Interviewer: The target is a BLUF domain-containing protein from Pseudomonadota.

Target sequence: MDMSDLACWMYISRATILREDADQAIDAIVAVSRPRNAALQITGALVFSGDSFAQAIEGPAEAVAELRALIARDMRHAELMTVADGEQSSRDFASWSLAYSGTAHFVAREIERIRAAIHSEPYHSQRDLRRLLGELSS

Starting binder: MRSLFSSGFSDEERSELFRVHKAGQKARRKFAKNKEKQAKAKEELRKGIENSPELSEEDREYVLEHLDDIFR

Folding the sequences together gives this model.
Amino acid sequence: MDMSDLACWMYISRATILREDADQAIDAIVAVSRPRNAALQITGALVFSGDSFAQAIEGPAEAVAELRALIARDMRHAELMTVADGEQSSRDFASWSLAYSGTAHFVAREIERIRAAIHSEPYHSQRDLRRLLGELSS
Amino acid sequence: MRSLFSSGFSDEERSELFRVHKAGQKARRKFAKNKEKQAKAKEELRKGIENSPELSEEDREYVLEHLDDIFR
């Protein structure tokens, strides 16, 4: 029986969640996402910076595609920009987690720097977002 | 305040700064409803940063100057 290929999708988006609602909204996202992603064999990391979401998901290709479609329809963000997608040889994350939720200016500016470079420097944007998600997950 | 002349932080500096911001976020969330415990956690992070052999002097100076931002 053939095994599914490991797929990855990384994106940045603008949050539509009001700042005063953010803690509650993030808790709700995590409460749904953690068990669902575990059941789908999805690993990865989510970051919320007050103004933006950034995420990597990795797992079986059909599961990643299904979750990507759900995320694209989610009304809690807009202006979704794909940073990377495709096959991967190995997982970068041991589980799925909320890697960071805060409003530190350093984190927000790093996300904006990466967003601004998606089209002009796509390799650097991928590398830098992977670094951001990986370090904030540890 | 540290400035970067050649287009921003190095990869190594970014990695260290992300790790420090993760620590700040964990402390802030752990004590989300208790400002006294948050202030104590911030002071403990300050002391740990001041004594850390793993940070460069430049990164240490940056973190200490921006400690409030780390805990946002």

Designer: All structures and binding outcomes here are computed predictions, unconfirmed by measurement.

Interviewer: Would you expect Phe9Lys + Asp11Val + Ser15Thr + Asp69Ser to help this binder engage the target?

Designer: No, it should hinder engagement greatly. In the starting baseline, Phe9 rests against the target's Phe106, Asp11 forms a salt bridge with its Arg131, and Ser15 and Asp69 supply hydrogen bonds. The variant has no reliable pose, so I can't single out a change.

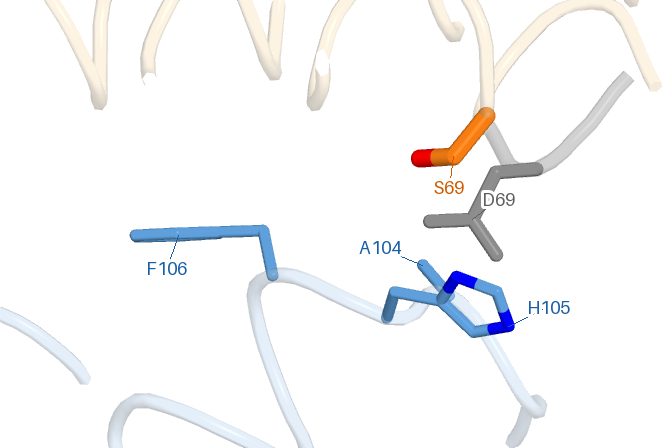
Asp69Ser near target Ala104, His105 and Phe106, with the old side chain gray, the new orange and target residues blue. In every panel, a dashed line is a polar contact in that particular model; some don't hold up in repeat predictions, and the text doesn't count them.

Interviewer: With Phe9Tyr + Arg72Gln, is binding tightened or loosened?

Designer: Loosened, the prediction says. Tyr9 still meets target Phe106. At the binder's tail, Gln72 hydrogen-bonds to target Thr103 but gives up arginine's packing against Ala104 and His105. Binder Ser15 also loses contacts, so the cost may be spread out.

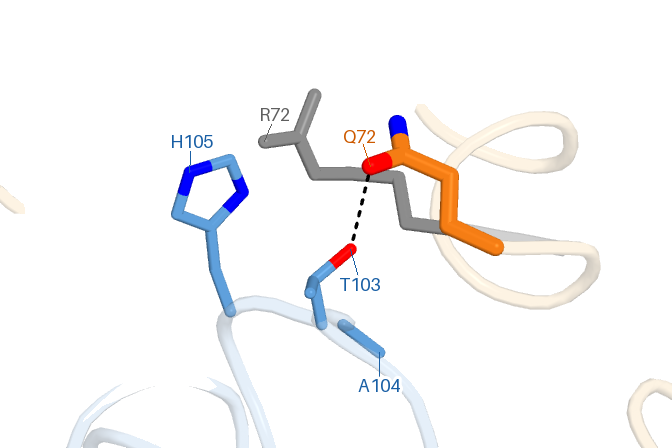
Arg72Gln beside target Thr103, Ala104 and His105.

Interviewer: Does Arg14Phe + Phe18Leu + His21Ala + Ile70Asn disrupt association?

Designer: No, association is predicted to improve, making this the baseline. In the binder's first helix, Arg14 paired with target Glu110 but sat near the like-charged Arg113. Phe14 instead packs against Phe106, Glu110, Arg131 and Glu135, while Leu18 retains most of its predecessor's contacts. Ala21 now meets target Tyr100, and Asn70 reaches Ala104. Broader nonpolar packing plausibly helps, but the pose shifts and no change is isolated.

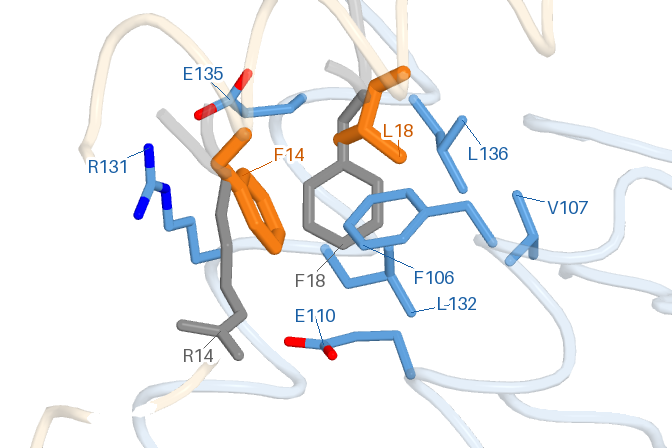
Phe18Leu and Arg14Phe among target Phe106, Glu110, Arg131, Leu132, Glu135 and Leu136.

Interviewer: With Phe5Met + Phe9Leu + Ala21Asn + Arg29Ile, would the binder hold on more firmly?

Designer: No, far less firmly in the model, with no trustworthy pose. Phe5 and Arg29 had little contact to lose. Phe9 lay against target Phe106 and Arg109, and Ala21 against Tyr100, so disturbing those two is one possible explanation.

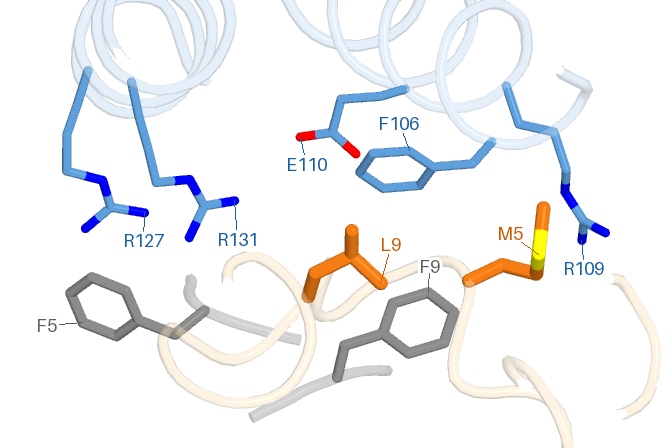
Phe9Leu and Phe5Met near target Phe106, Arg109 and Arg127.

Interviewer: Give me a call on Glu13Asp + Arg29Lys: keep, cut, or indifferent?

Designer: Indifferent; predicted binding is about flat, and the baseline stays. Both changes preserve charge at positions without steady target contact, and Lys29 only grazes the target's Ser101.

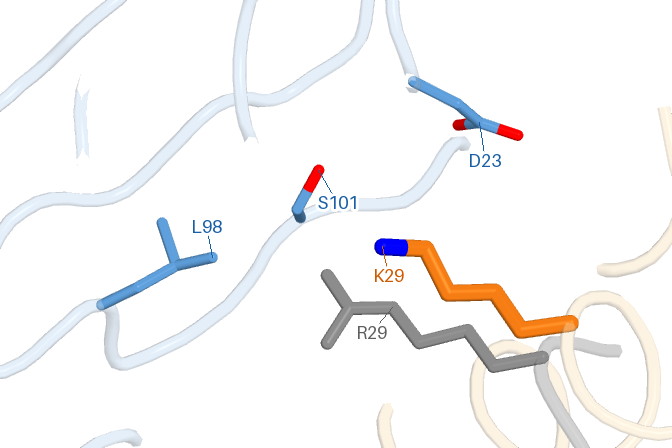
Arg29Lys near target Asp23, Leu98 and Ser101.

Interviewer: What's the verdict on Phe9Tyr + Asn70Asp?

Designer: Unfavourable, with weaker predicted binding. Tyr9 stays on target Phe106 and trades packing against Arg109 for a hydrogen bond. Asp70 still touches target Ala104, while binder Ala21 leaves Tyr100. Tyrosine at 9 has now appeared in two weaker variants, though never alone.

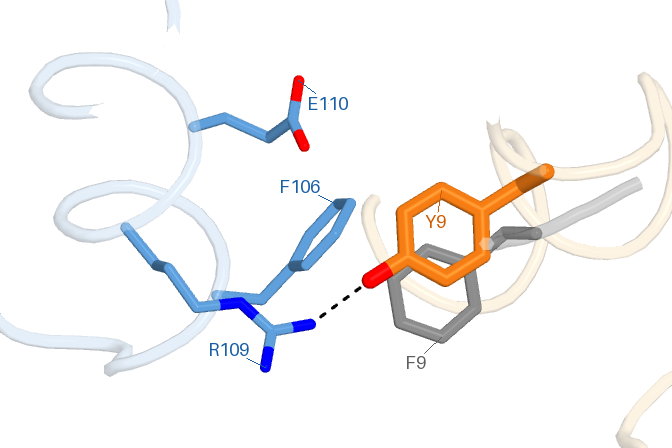
Phe9Tyr beside target Phe106, Arg109 and Glu110.

Interviewer: Would you expect Phe5Leu + Phe14Tyr to help?

Designer: No, predicted engagement is about the same, so neither carries forward. Tyr14 keeps phenylalanine's partners, suggesting that the site tolerates an added hydroxyl. In the binder's opening loop, Leu5 picks up target Glu121 and His124 without a net benefit.

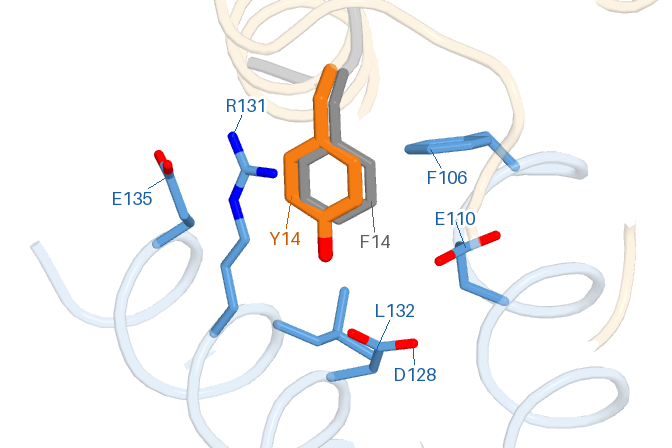
Phe14Tyr among target Phe106, Glu110, Arg131 and Glu135.

Interviewer: Does Ser7Asn + Val63Leu tighten or loosen binding?

Designer: Tightens it, by the look of the prediction, and this becomes the baseline. Ser7 made a backbone hydrogen bond to target Arg109; Asn7 hydrogen-bonds to Glu110 and leans on Arg113. Its neighbours engage too, Phe5 with target Arg131 and Ser6 with Asp128, suggesting a better-seated loop. Position 63 makes no steady target contact either way, but could act indirectly: nearby Tyr62 gains a hydrogen bond to target Phe106's backbone.

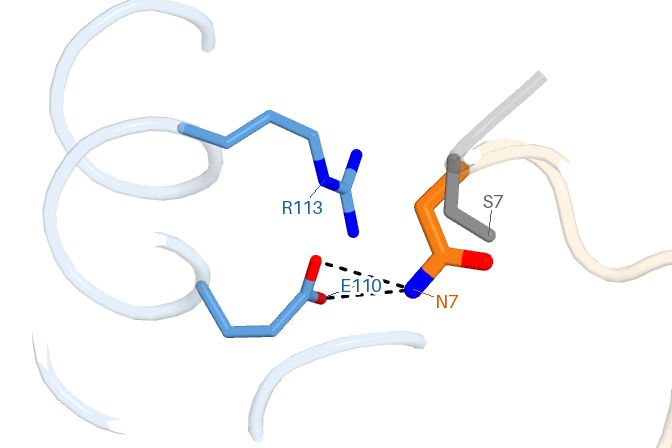
Ser7Asn beside target Glu110 and Arg113.

Interviewer: Does Arg2Lys + Ser3Lys disrupt association?

Designer: No, association is computed to be much the same, and the baseline stands. Neither position, at the start of the binder's loop, steadily touches the target before or after.

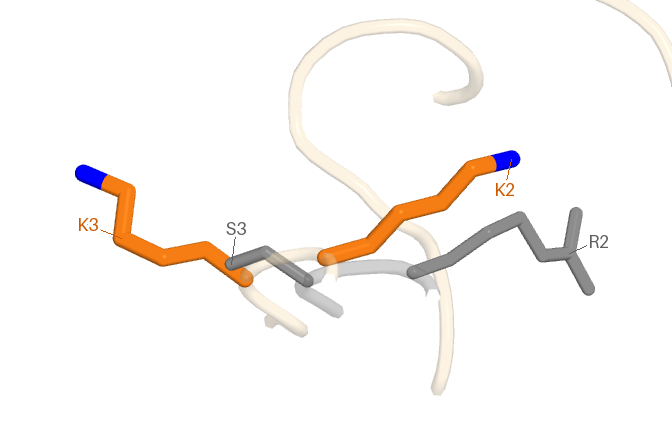
Ser3Lys and Arg2Lys, with no target residue close enough to draw.

Interviewer: Would Phe5Gln + Leu18Lys + Asn70Glu + Arg72Gly give a firmer hold?

Designer: No, a much weaker one is predicted. Lys18 gains a salt bridge to target Glu135 but loses leucine's contact with Phe106 and Leu132, probably a poor trade on a greasy patch. The pose shifts, and binder positions 5 to 7 lose their contacts. Glu70 adds a hydrogen bond and Gly72 removes a like-charge approach to target Arg19, but these don't compensate.

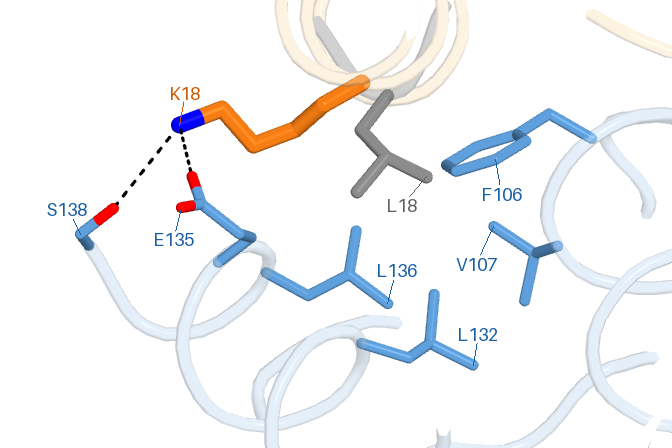
Leu18Lys among target Phe106, Leu132, Glu135 and Leu136.

Interviewer: Keep, cut, or indifferent on Asn7Ser + Ala21His?

Designer: Cut; predicted binding worsens sharply, leaving no dependable pose. Asn7 engaged target Glu110 and Arg113, and Ala21 touched Tyr100. Both changes restore starting residues, so what a position tolerates seems to depend on the surrounding design.

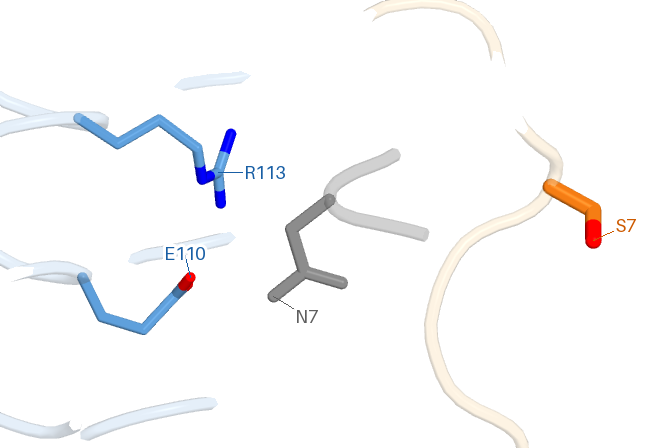
Asn7Ser laid onto the earlier design's pose, beside target Glu110 and Arg113.

Interviewer: Your verdict on Phe14Ala + Leu17Ala + Lys22Phe + Asn70Gln?

Designer: Strongly unfavourable for predicted binding, with no convincing placement. The alanines strip away two side chains that covered target Phe106. Phenylalanine also lacks the amine with which Lys22 can hydrogen-bond to the target backbone at Leu136 and Ser138. Either loss could matter, as could altering Asn70 against target Ala104.

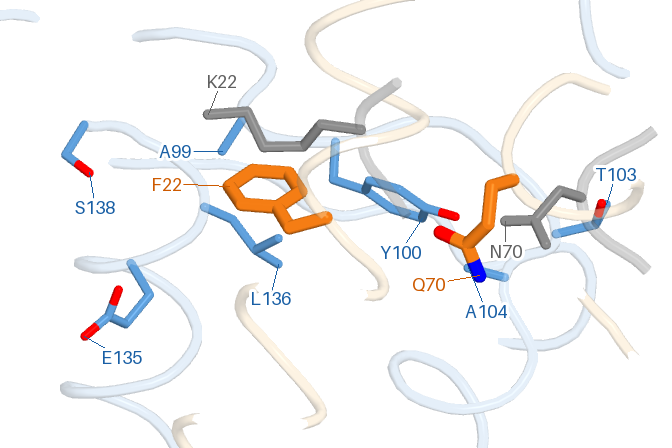
Lys22Phe and Asn70Gln near target Ala104, Leu136 and Ser138.

Interviewer: Should Phe9Ile + Ser15Lys + Leu18Met + Asn70Phe help engagement?

Designer: No, it should hinder it badly. Met18 keeps leucine's partners and Phe70 adds target Phe106, but Ile9 loses that ring, and Lys15 drops serine's hydrogen bond to Glu135. Binder Phe5, Ser6 and Asn7 all lose contacts, so an unseated loop may be responsible.

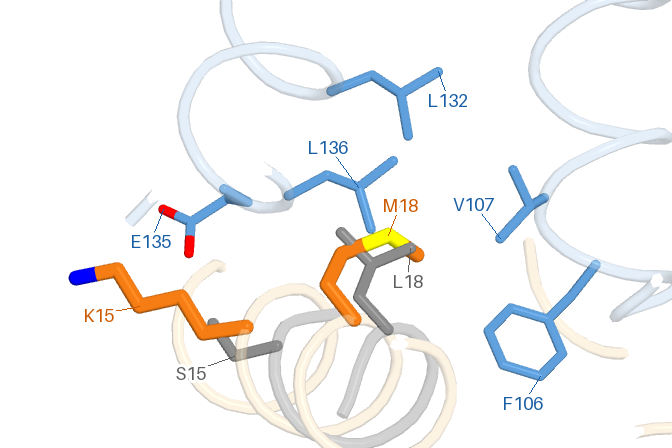
Leu18Met and Ser15Lys near target Phe106, Leu132, Glu135 and Leu136.

Interviewer: Tightened or loosened with Leu17Gly + Leu18Val?

Designer: Greatly loosened, in the model. Gly17 hardly reaches target Phe106, the shorter Val18 misses Leu132, and several contacts from the binder's loop disappear. Both leucines probably fill space that smaller residues leave empty, and glycine may also destabilise the helix.

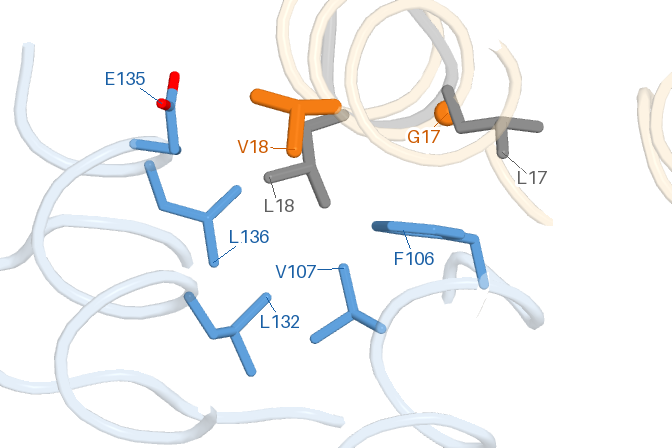
Leu18Val and Leu17Gly near target Phe106, Leu132, Glu135 and Leu136.

Interviewer: Does Arg29His + His66Ser disrupt association?

Designer: Yes, severely according to the prediction, which finds no reliable pose. In this baseline, Arg29 forms salt bridges with target Asp23 and Asp27, which a shorter, mostly neutral histidine is unlikely to maintain. His66, in the binder's third helix, packed against target His105, so either change could contribute.

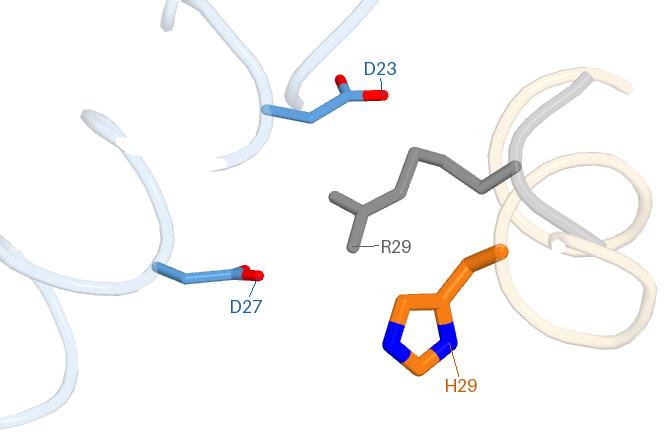
Arg29His beside target Asp23 and Asp27.

Interviewer: Would the binder hold more firmly with Asn7Ala + Ala21Tyr + Tyr62Phe + Asn70Ile?

Designer: No, it is expected to hold far less firmly, and its placement is uncertain. Ala7 and Phe62 lack the polar groups that could hydrogen-bond to target Glu110 and His105 respectively. Tyr21 adds bulk where alanine met target Tyr100, and Ile70 replaces the amide beside Ala104. Their effects can't be separated.

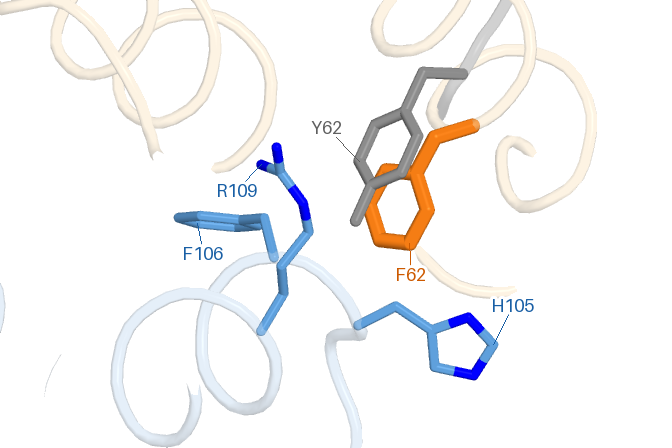
Tyr62Phe beside target His105, Phe106 and Arg109.

Interviewer: Which design comes out best?

Designer: The one carrying Ser7Asn + Arg14Phe + Phe18Leu + His21Ala + Val63Leu + Ile70Asn. It is predicted to bind far better than the start, with a confidently modelled interface.

Final binder: MRSLFSNGFSDEEFSELLRVAKAGQKARRKFAKNKEKQAKAKEELRKGIENSPELSEEDREYLLEHLDDNFR

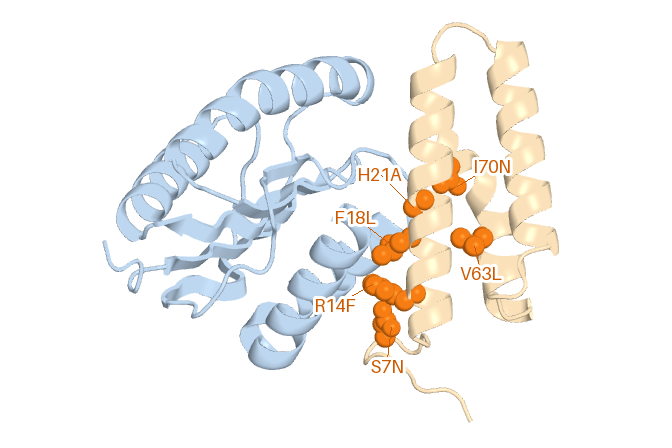
The whole final complex, target pale blue and binder pale orange, with side chains that differ from the start as orange spheres.

Interviewer: What does this target want from a binder?

Designer: The predictions favour nonpolar cover over the target's Phe106, Leu132 and Leu136: phenylalanine at binder position 9, an aromatic ring at 14, and leucines at 17 and 18. A small alanine at 21 suits target Tyr100.

Around that core they favour polar partners: Asn7 for target Glu110, Ser6 for Asp128, Asp11 for Arg131, Ser15 for Glu135, Lys22 for the backbone at Leu136 and Ser138, and Arg29 for Asp23 and Asp27. From the third helix, Tyr62 and His66 meet target His105, and Asn70 meets Ala104.

These preferences are inferred from combined changes. They argue against stripping back the nonpolar core, putting charge at 18, enlarging 21, or sacrificing the opening loop's contacts for a new bond elsewhere.